Researcher: The target is a ribbon-helix-helix CopG domain-containing protein from Enterobacterales: MIAVSLPDDLLAKLDDVVAKTGKKRSYLIRESLSIYLESIEHMNTDKKVELKTSKPFYETLIEEFKESTELVTDARKSPFTMFSDNGKLYVLNAKGNTRALDESSVNKFFDAFKATGSASPISYHDITFNSSYLLAALKNLMEREAL

The starting design is a 76-residue minibinder: SEEREKKRKYYKKKIDKQAEKIRKMKSEIVSYLEIFLNGEGMSKKDREKLLEKILKMVEELHKERVKFEDLMEDAD

Predicted starting complex, target first:
Amino acid sequence: MIAVSLPDDLLAKLDDVVAKTGKKRSYLIRESLSIYLESIEHMNTDKKVELKTSKPFYETLIEEFKESTELVTDARKSPFTMFSDNGKLYVLNAKGNTRALDESSVNKFFDAFKATGSASPISYHDITFNSSYLLAALKNLMEREAL
Amino acid sequence: SEEREKKRKYYKKKIDKQAEKIRKMKSEIVSYLEIFLNGEGMSKKDREKLLEKILKMVEELHKERVKFEDLMEDAD
């Protein structure tokens, strides 16, 4: 948690927006900062994301998600489950559809992530339509320090 | 299949358009944030108006990000 010291009048305006929109104060501040940091490509200046081994990212996901794991997408907060089975990686989405994730696309996604550091699914939409799931998985692995 | 290919092309166009919309909105928000952070000569009232505009734009951006995820989920 970051303690933020804001002028009283700015805090009053922020609280008015909270009351009118139903959005929490911390959400509004975090979203604003996230947009700013993302736009200047200020991702992982303190953390360089690299695999702990030379394994491809696809294999890493297979190993780390052998147990079915529930994750949540960032924008929609849509629950999904990631799991591996017989050497293949799957997502079970909130609609009940099971999607096999293509090995080449997953590895290309990670290569692009290493090059840009973008936490935005938009940065990867030409590589895969599964970028929201892959970013949620990547965040989970970073929180677990499994990368 | 030919039907799956038509679906992918349809959603690809919608996703590309939505991605560009979001990129433009982010760029606008960044511009206003830079002015806000560097606006030492700005009046208190003008700073308050700028912050309200930024927060409203952030809320609208969230709606567009949700729409983007919907499009990607529907495409696959």
């Amino acid at each position: 948690m970051i303690a933020v010291s804001l002028p009283d009048d700015l805090l009053a305006k922020l609280d008015d927006v909270v009351a009118k929109t139903g959005k929490k104060r911390s959400y509004l501040i975090r979203e604003s900062l996230s947009i700013y940091l993302e736009s200047i490509e200020h991702m992982n200046t303190d953390k360089k994301v690299e695999l702990k081994t030379s394994k491809p990212f696809y294999e890493t996901l297979i190993e780390e998600f052998k147990e079915s794991t529930e994750l949540v997408t960032d924008a929609r907060k849509s629950p999904f489950t990631m799991f591996s089975d017989n050497g293949k990686l799957y997502v079970l989405n909130a609609k009940g559809n099971t999607r096999a994730l293509d090995e080449s696309s997953v590895n290309k996604f990670f290569d692009a992530f290493k090059a840009t550091g973008s936490a935005s699914p938009i940065s990867y939409h030409d590589i895969t339509f599964n970028s929201s799931y892959l970013l949620a998985a990547l965040k989970n692995l970073m929180e677990r320090e499994a990368l | 299949s030919e039907e799956r290919e038509k679906k992918r092309k349809y959603y690809k166009k919608k996703i590309d358009k939505q991605a560009e919309k979001i990129r433009k909105m982010k760029s606008e928000i960044v511009s206003y944030l830079e002015i806000f952070l560097n606006g030492e000569g700005m009046s208190k009232k003008d700073r308050e108006k700028l912050l309200e505009k930024i927060l409203k734009m952030v809320e609208e951006l969230h709606k567009e990000r949700v729409k983007f995820e919907d499009l990607m989920e529907d495409a696959d």

Where does it sit?

Modeller: Its two helices lie against target helices around L28–S39 and P121–H125, and its tail end meets target residues T73–R76, K95, R99 and F129. Every structure and binding effect here comes from predicted complexes and their scoring, not from measurement.

Researcher: What does the first step, V66Y/M72F, do?

Modeller: Binder V66 rests on target R76, and M72 on target F129. The pair ranks far worse than the start, which remains the incumbent. No reliable complex emerges, so crowding by the larger rings is only a guess.

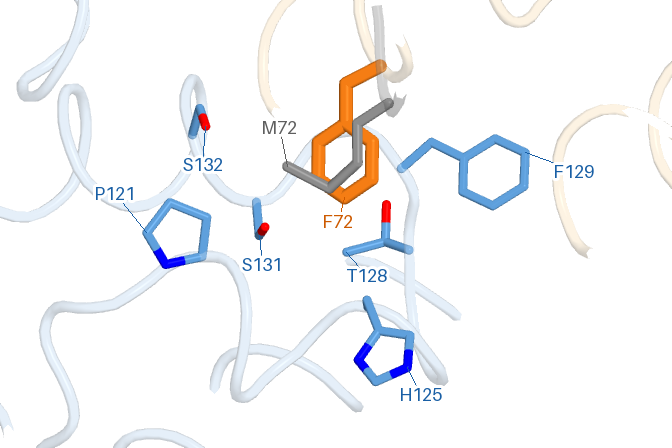
M72F near target H125, F129 and S132, with the old side chain gray, the new one orange and target residues blue. In every panel, a dashed line is a polar contact in that particular model; the discussion ignores those that don't recur across predictions.

Researcher: And L33I/M72Q?

Modeller: L33, in helix 1, lies against target Y36, and M72, in helix 2, against target F129. Predicted affinity rises sharply, making this the incumbent. I33 meets target S32. Q72 keeps the F129 contact and hydrogen-bonds to target S131, S132 and the backbone of F129 and S132, while its own backbone bonds to target R99. An amide plausibly satisfies this polar pocket as methionine cannot, though I33 may contribute.

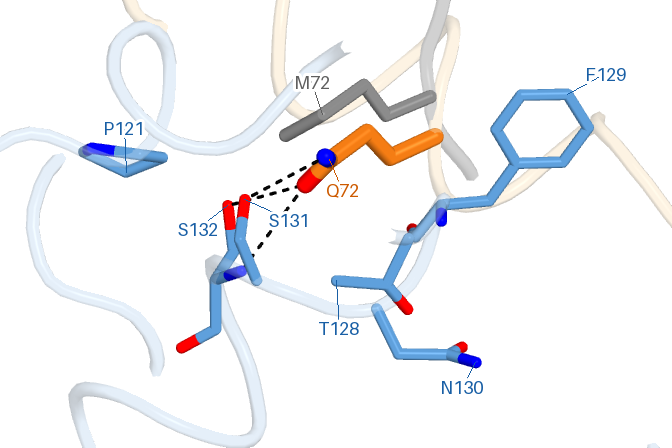
M72Q beside target F129, S131 and S132.

Researcher: What about L55K/D70S/A75I?

Modeller: Binder L55 touches target L14, V17 and L28, D70 pairs with target R76, and binder A75 touches target F129. The ranking is about level, so the incumbent stays. K55 has no stable partner and S70 loses the salt bridge, but I75 adds a backbone bond to target R99. The binder also shifts, and new contacts may offset the losses.

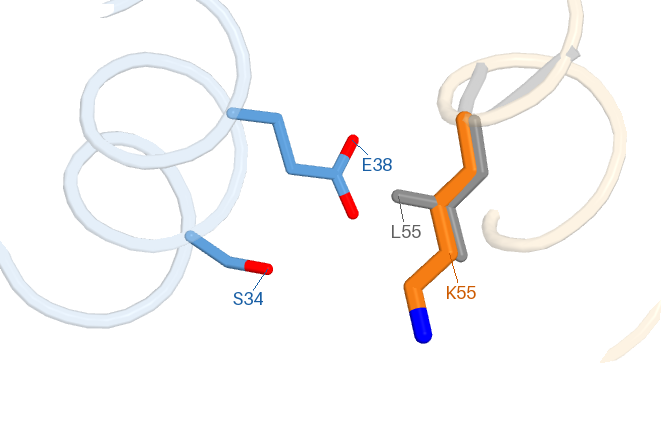
L55K near target S34 and E38, with the old binder laid onto the new pose.

Researcher: How does K12Y/E34F/F68Y fare?

Modeller: K12 forms a salt bridge with target D126 and touches target F129, E34 grazes target Y36, and F68 sits on target P121, I122 and H125. It scores below the incumbent. Y68 adds a hydrogen bond to target H125, but Y12 loses the bridge and F34 finds no partner. The lost charge pair may outweigh the new bond.

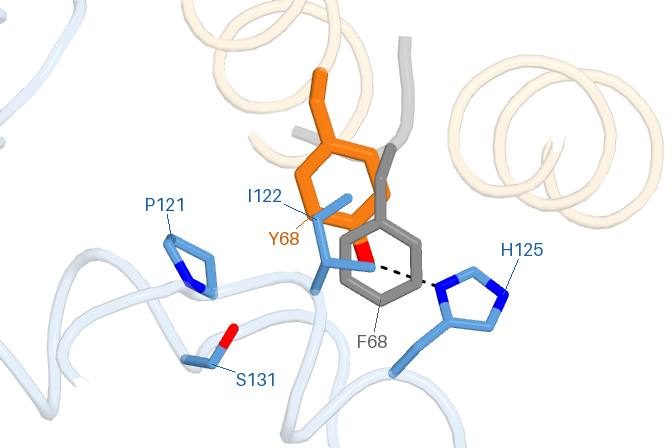
F68Y against target P121, I122 and H125.

Researcher: And E34K/K44M/Q72S?

Modeller: E34 brushes target Y36, K44 has no lasting contact, and Q72 bonds into the target's F129–S132 pocket. Predicted affinity falls. K34 and M44 engage nothing, and S72 keeps only the backbone bond to target R99. Serine is probably too short to reach glutamine's partners.

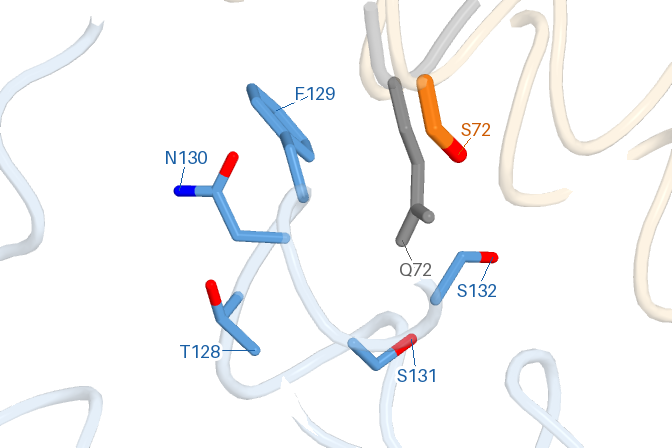
Q72S beside target F129, S131 and S132.

Researcher: What happens with R8K/E48D/R65V?

Modeller: R8 leans on target F129 and E48 on target K13, while R65 bridges to target E31 and D74 and touches target A75. The variant is inferior by the score. K8 hardly reaches its partner, D48 loses contact, and V65 retains only target A75. All three are shorter, so lost reach could explain it.

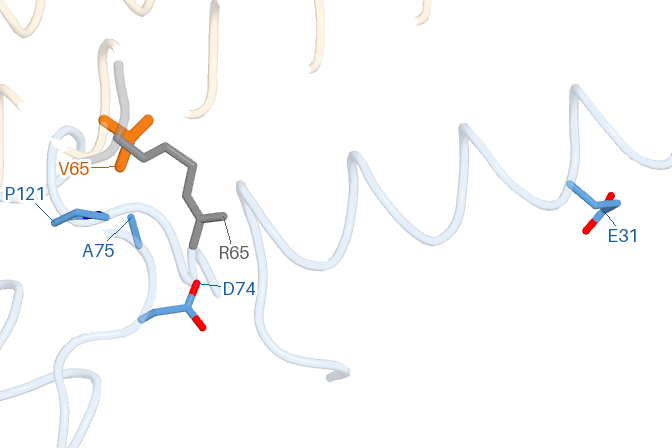
R65V near target E31, D74 and A75.

Researcher: And L51W/E73Y?

Modeller: L51 contacts target L10, while E73 touches target K95 and bonds through its backbone to target R99. This ranks worse. W51 has no settled contact, and Y73 lies on target K95 and Y133 without the backbone bond. Either bulky ring may fit poorly.

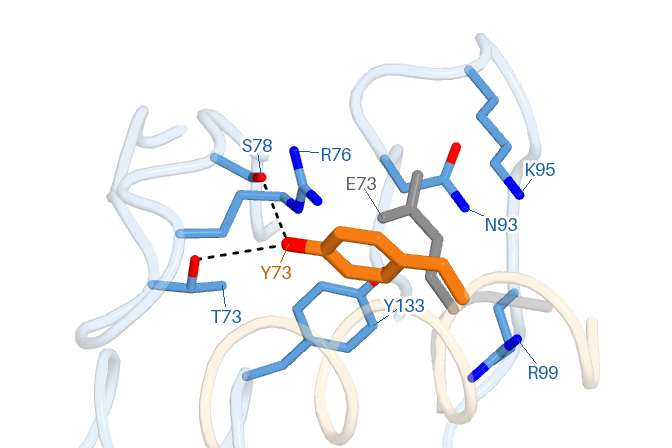
E73Y among target K95, R99 and Y133.

Researcher: What of K12R/E69W/A75L?

Modeller: K12 pairs with target D126, and both it and binder A75 touch target F129. E69 hydrogen-bonds to target T73 and the backbone of target A75 and R76. Predicted affinity falls steeply. There is no dependable pose to inspect, but tryptophan presumably cannot replace a carboxylate that accepts bonds from a loop.

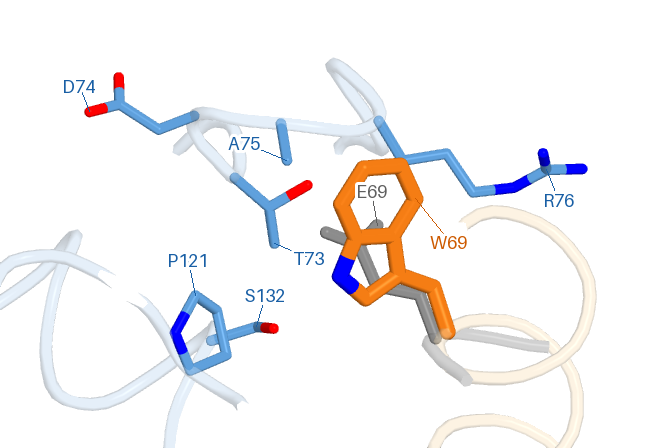
E69W beside target T73, A75 and R76.

Researcher: And H62N/V66A?

Modeller: Both original residues touch target A75, and V66 also meets target R76. The score is essentially unchanged, and the incumbent is kept. N62 hydrogen-bonds to target Y36 and A66 still reaches target R76, suggesting that these positions tolerate smaller side chains.

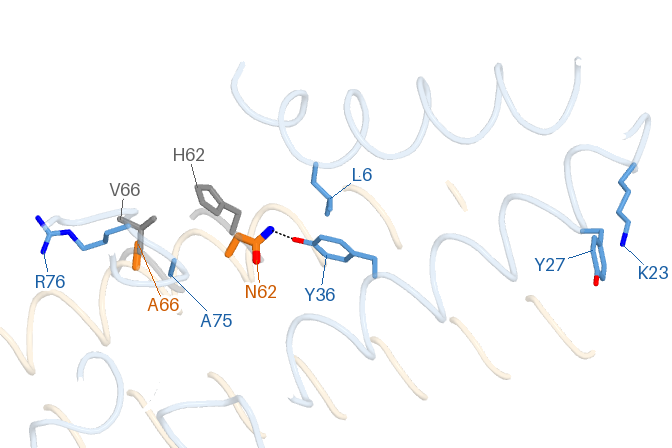
H62N/V66A with target Y36, A75 and R76.

Researcher: How about F36L/E69S?

Modeller: F36 rests on target L10, and E69 holds the target's T73–R76 stretch. The pair scores far below the incumbent and yields no trustworthy pose. Serine lacks glutamate's reach and charge, which again points toward E69, although F36L could share the blame.

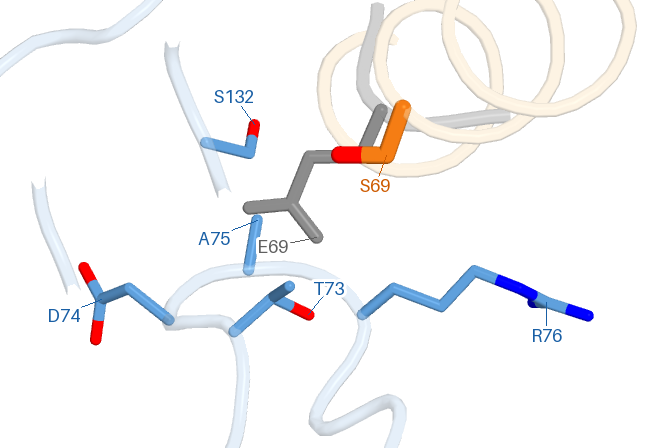
E69S near target T73, A75 and R76.

Researcher: What does D46E/E52D/R65Y do?

Modeller: D46 has no regular partner, E52 skims target V17, and R65 pairs with target E31 and D74. This is superior by the score and becomes the incumbent. E46 stays free, D52 forms a salt bridge with target R25, and Y65 hydrogen-bonds to target S120 while covering target P121 and I122. Binder L55 also gains target R25 and I29. Ring packing and the new charge pair may together more than repay arginine's lost bridges.

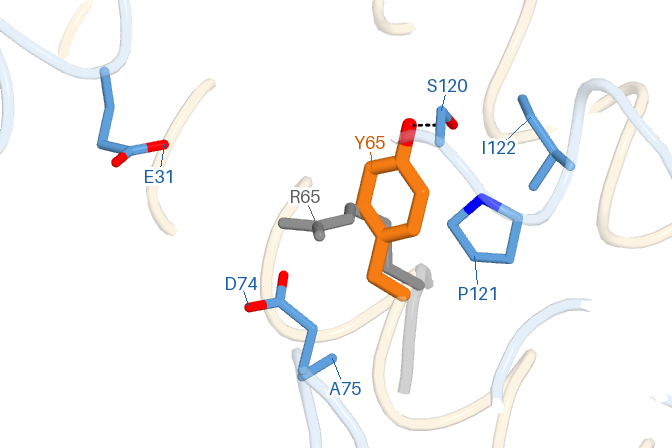
R65Y among target E31, D74, S120, P121 and I122.

Researcher: And K26R/E34L/E69K?

Modeller: K26 pairs with target E38, E34 just reaches target Y36, and E69 now bonds to target T73 and the backbone of target D74–R76. The result ranks far worse, with no credible placement. Lysine reverses the charge at 69 and cannot accept those hydrogen bonds, a likely cause though not an isolated one.

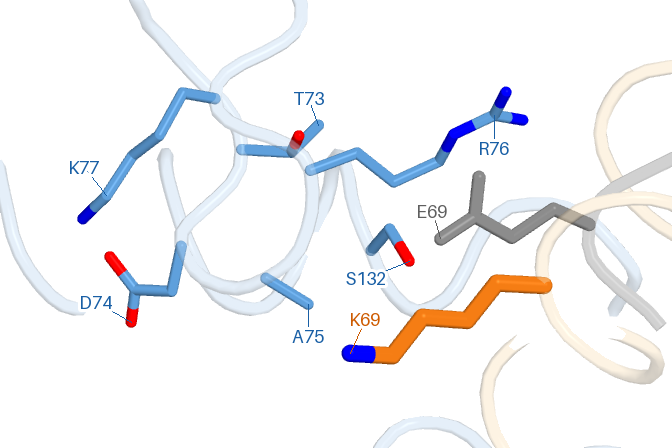
E69K beside target T73, D74, A75 and R76.

Researcher: What about Y65M/F68M?

Modeller: Both rings cover target P121 and I122, with Y65 also bonding to target S120 and F68 touching target H125. The double substitution is far inferior by the score. The complex is too uncertain to read, but flexible methionines may be poor substitutes for flat, rigid rings on this patch.

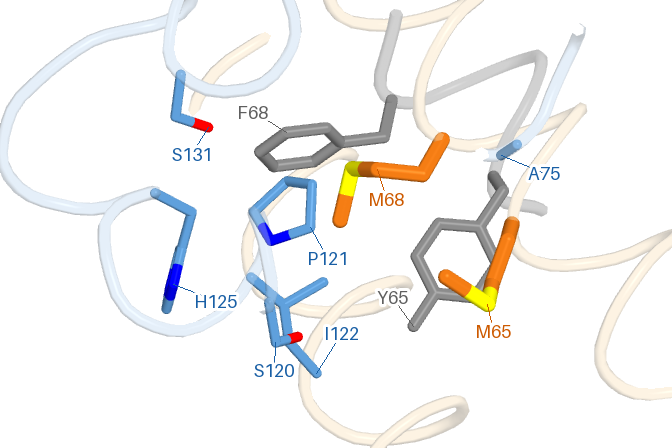
Y65M/F68M near target S120, P121, I122 and H125.

Researcher: And K6R/R23S/A75Y?

Modeller: K6 makes no stable contact, R23 hydrogen-bonds to target H125 and the backbone of target I122, and binder A75 touches target F129. This scores above the incumbent and replaces it. R6 remains free, and S23 only grazes target I122. Y75 lies on target F129 and bonds through its backbone to target R99, while the E73 backbone gains a bond to target N93. A better-seated tail may be responsible, though the substitutions are not separated.

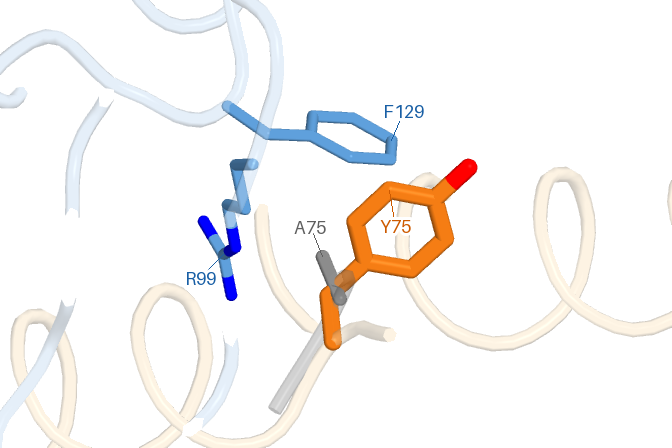
A75Y with target R99 and F129.

Researcher: How does L51F/E59A fare?

Modeller: L51 now touches target V17, while E59 pairs with target K24 and rests on target L28. Predicted affinity falls. F51 reaches target L10, K13 and L14, and A59 meets target T21, but the salt bridges to target K24 and R25 both disappear. The added packing apparently fails to cover that loss.

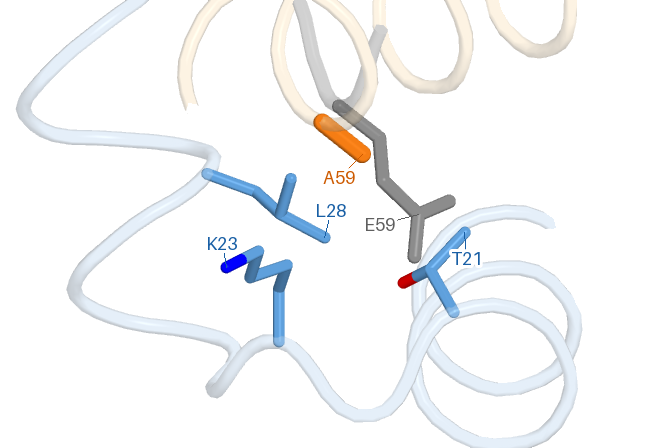
E59A near target T21, K23 and L28, with the old binder laid onto the new pose.

Researcher: And N38M/E48D/Y65D?

Modeller: N38 brushes target M1, E48 pairs with target R25, and Y65 engages target S120–I122. The variant ranks worse. M38 and D48 have no lasting partners, and D65 merely skims target A75. Losing the ring and shortening the acid at 48 are both plausible costs.

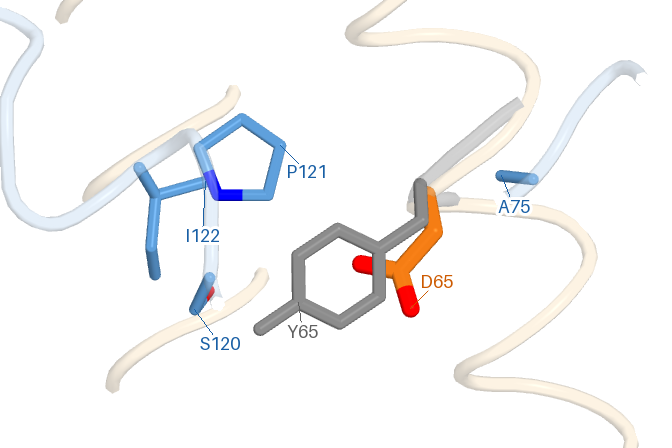
Y65D near target A75, S120, P121 and I122.

Researcher: Which design is best overall?

Modeller: The one carrying K6R/R23S/L33I/D46E/E52D/R65Y/M72Q/A75Y, which ranks far better than the start and has a confidently predicted interface: SEERERKRKYYKKKIDKQAEKISKMKSEIVSYIEIFLNGEGMSKKEREKLLDKILKMVEELHKEYVKFEDLQEDYD

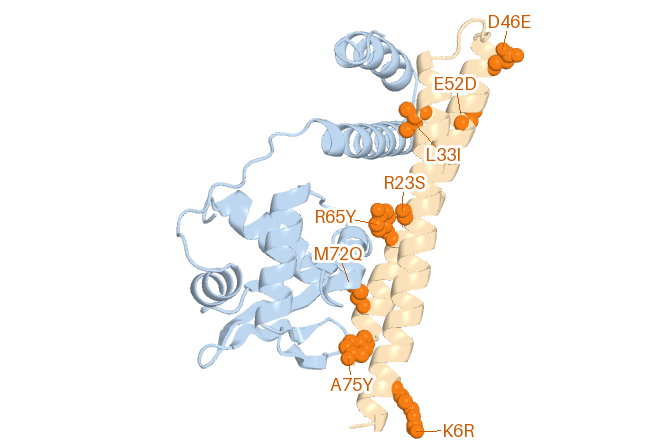
The final complex, with the target pale blue, the binder pale orange and side chains that differ from the start as orange spheres.

Researcher: So what does this target want from a binder?

Modeller: The predictions favor polar side chains long enough to reach its backbone: glutamate at 69 for target T73–R76, and glutamine at 72 for target F129–S132. They favor aromatic rings at 65 and 68 over target P121 and I122, and tyrosine at 75 against target F129. Aliphatic residues at 29, 30, 33, 51, 55 and 58 line the target's helices. Around these sit complementary charges: lysine at 12 for target D126, and acids at 48, 52 and 59 for target R25 and K24.

The predictions argue against replacing E69, putting serine or phenylalanine at 72, stripping the rings from 65 and 68, or placing a bulky aromatic at 51. Because every step combines substitutions, each preference for a single position remains an inference.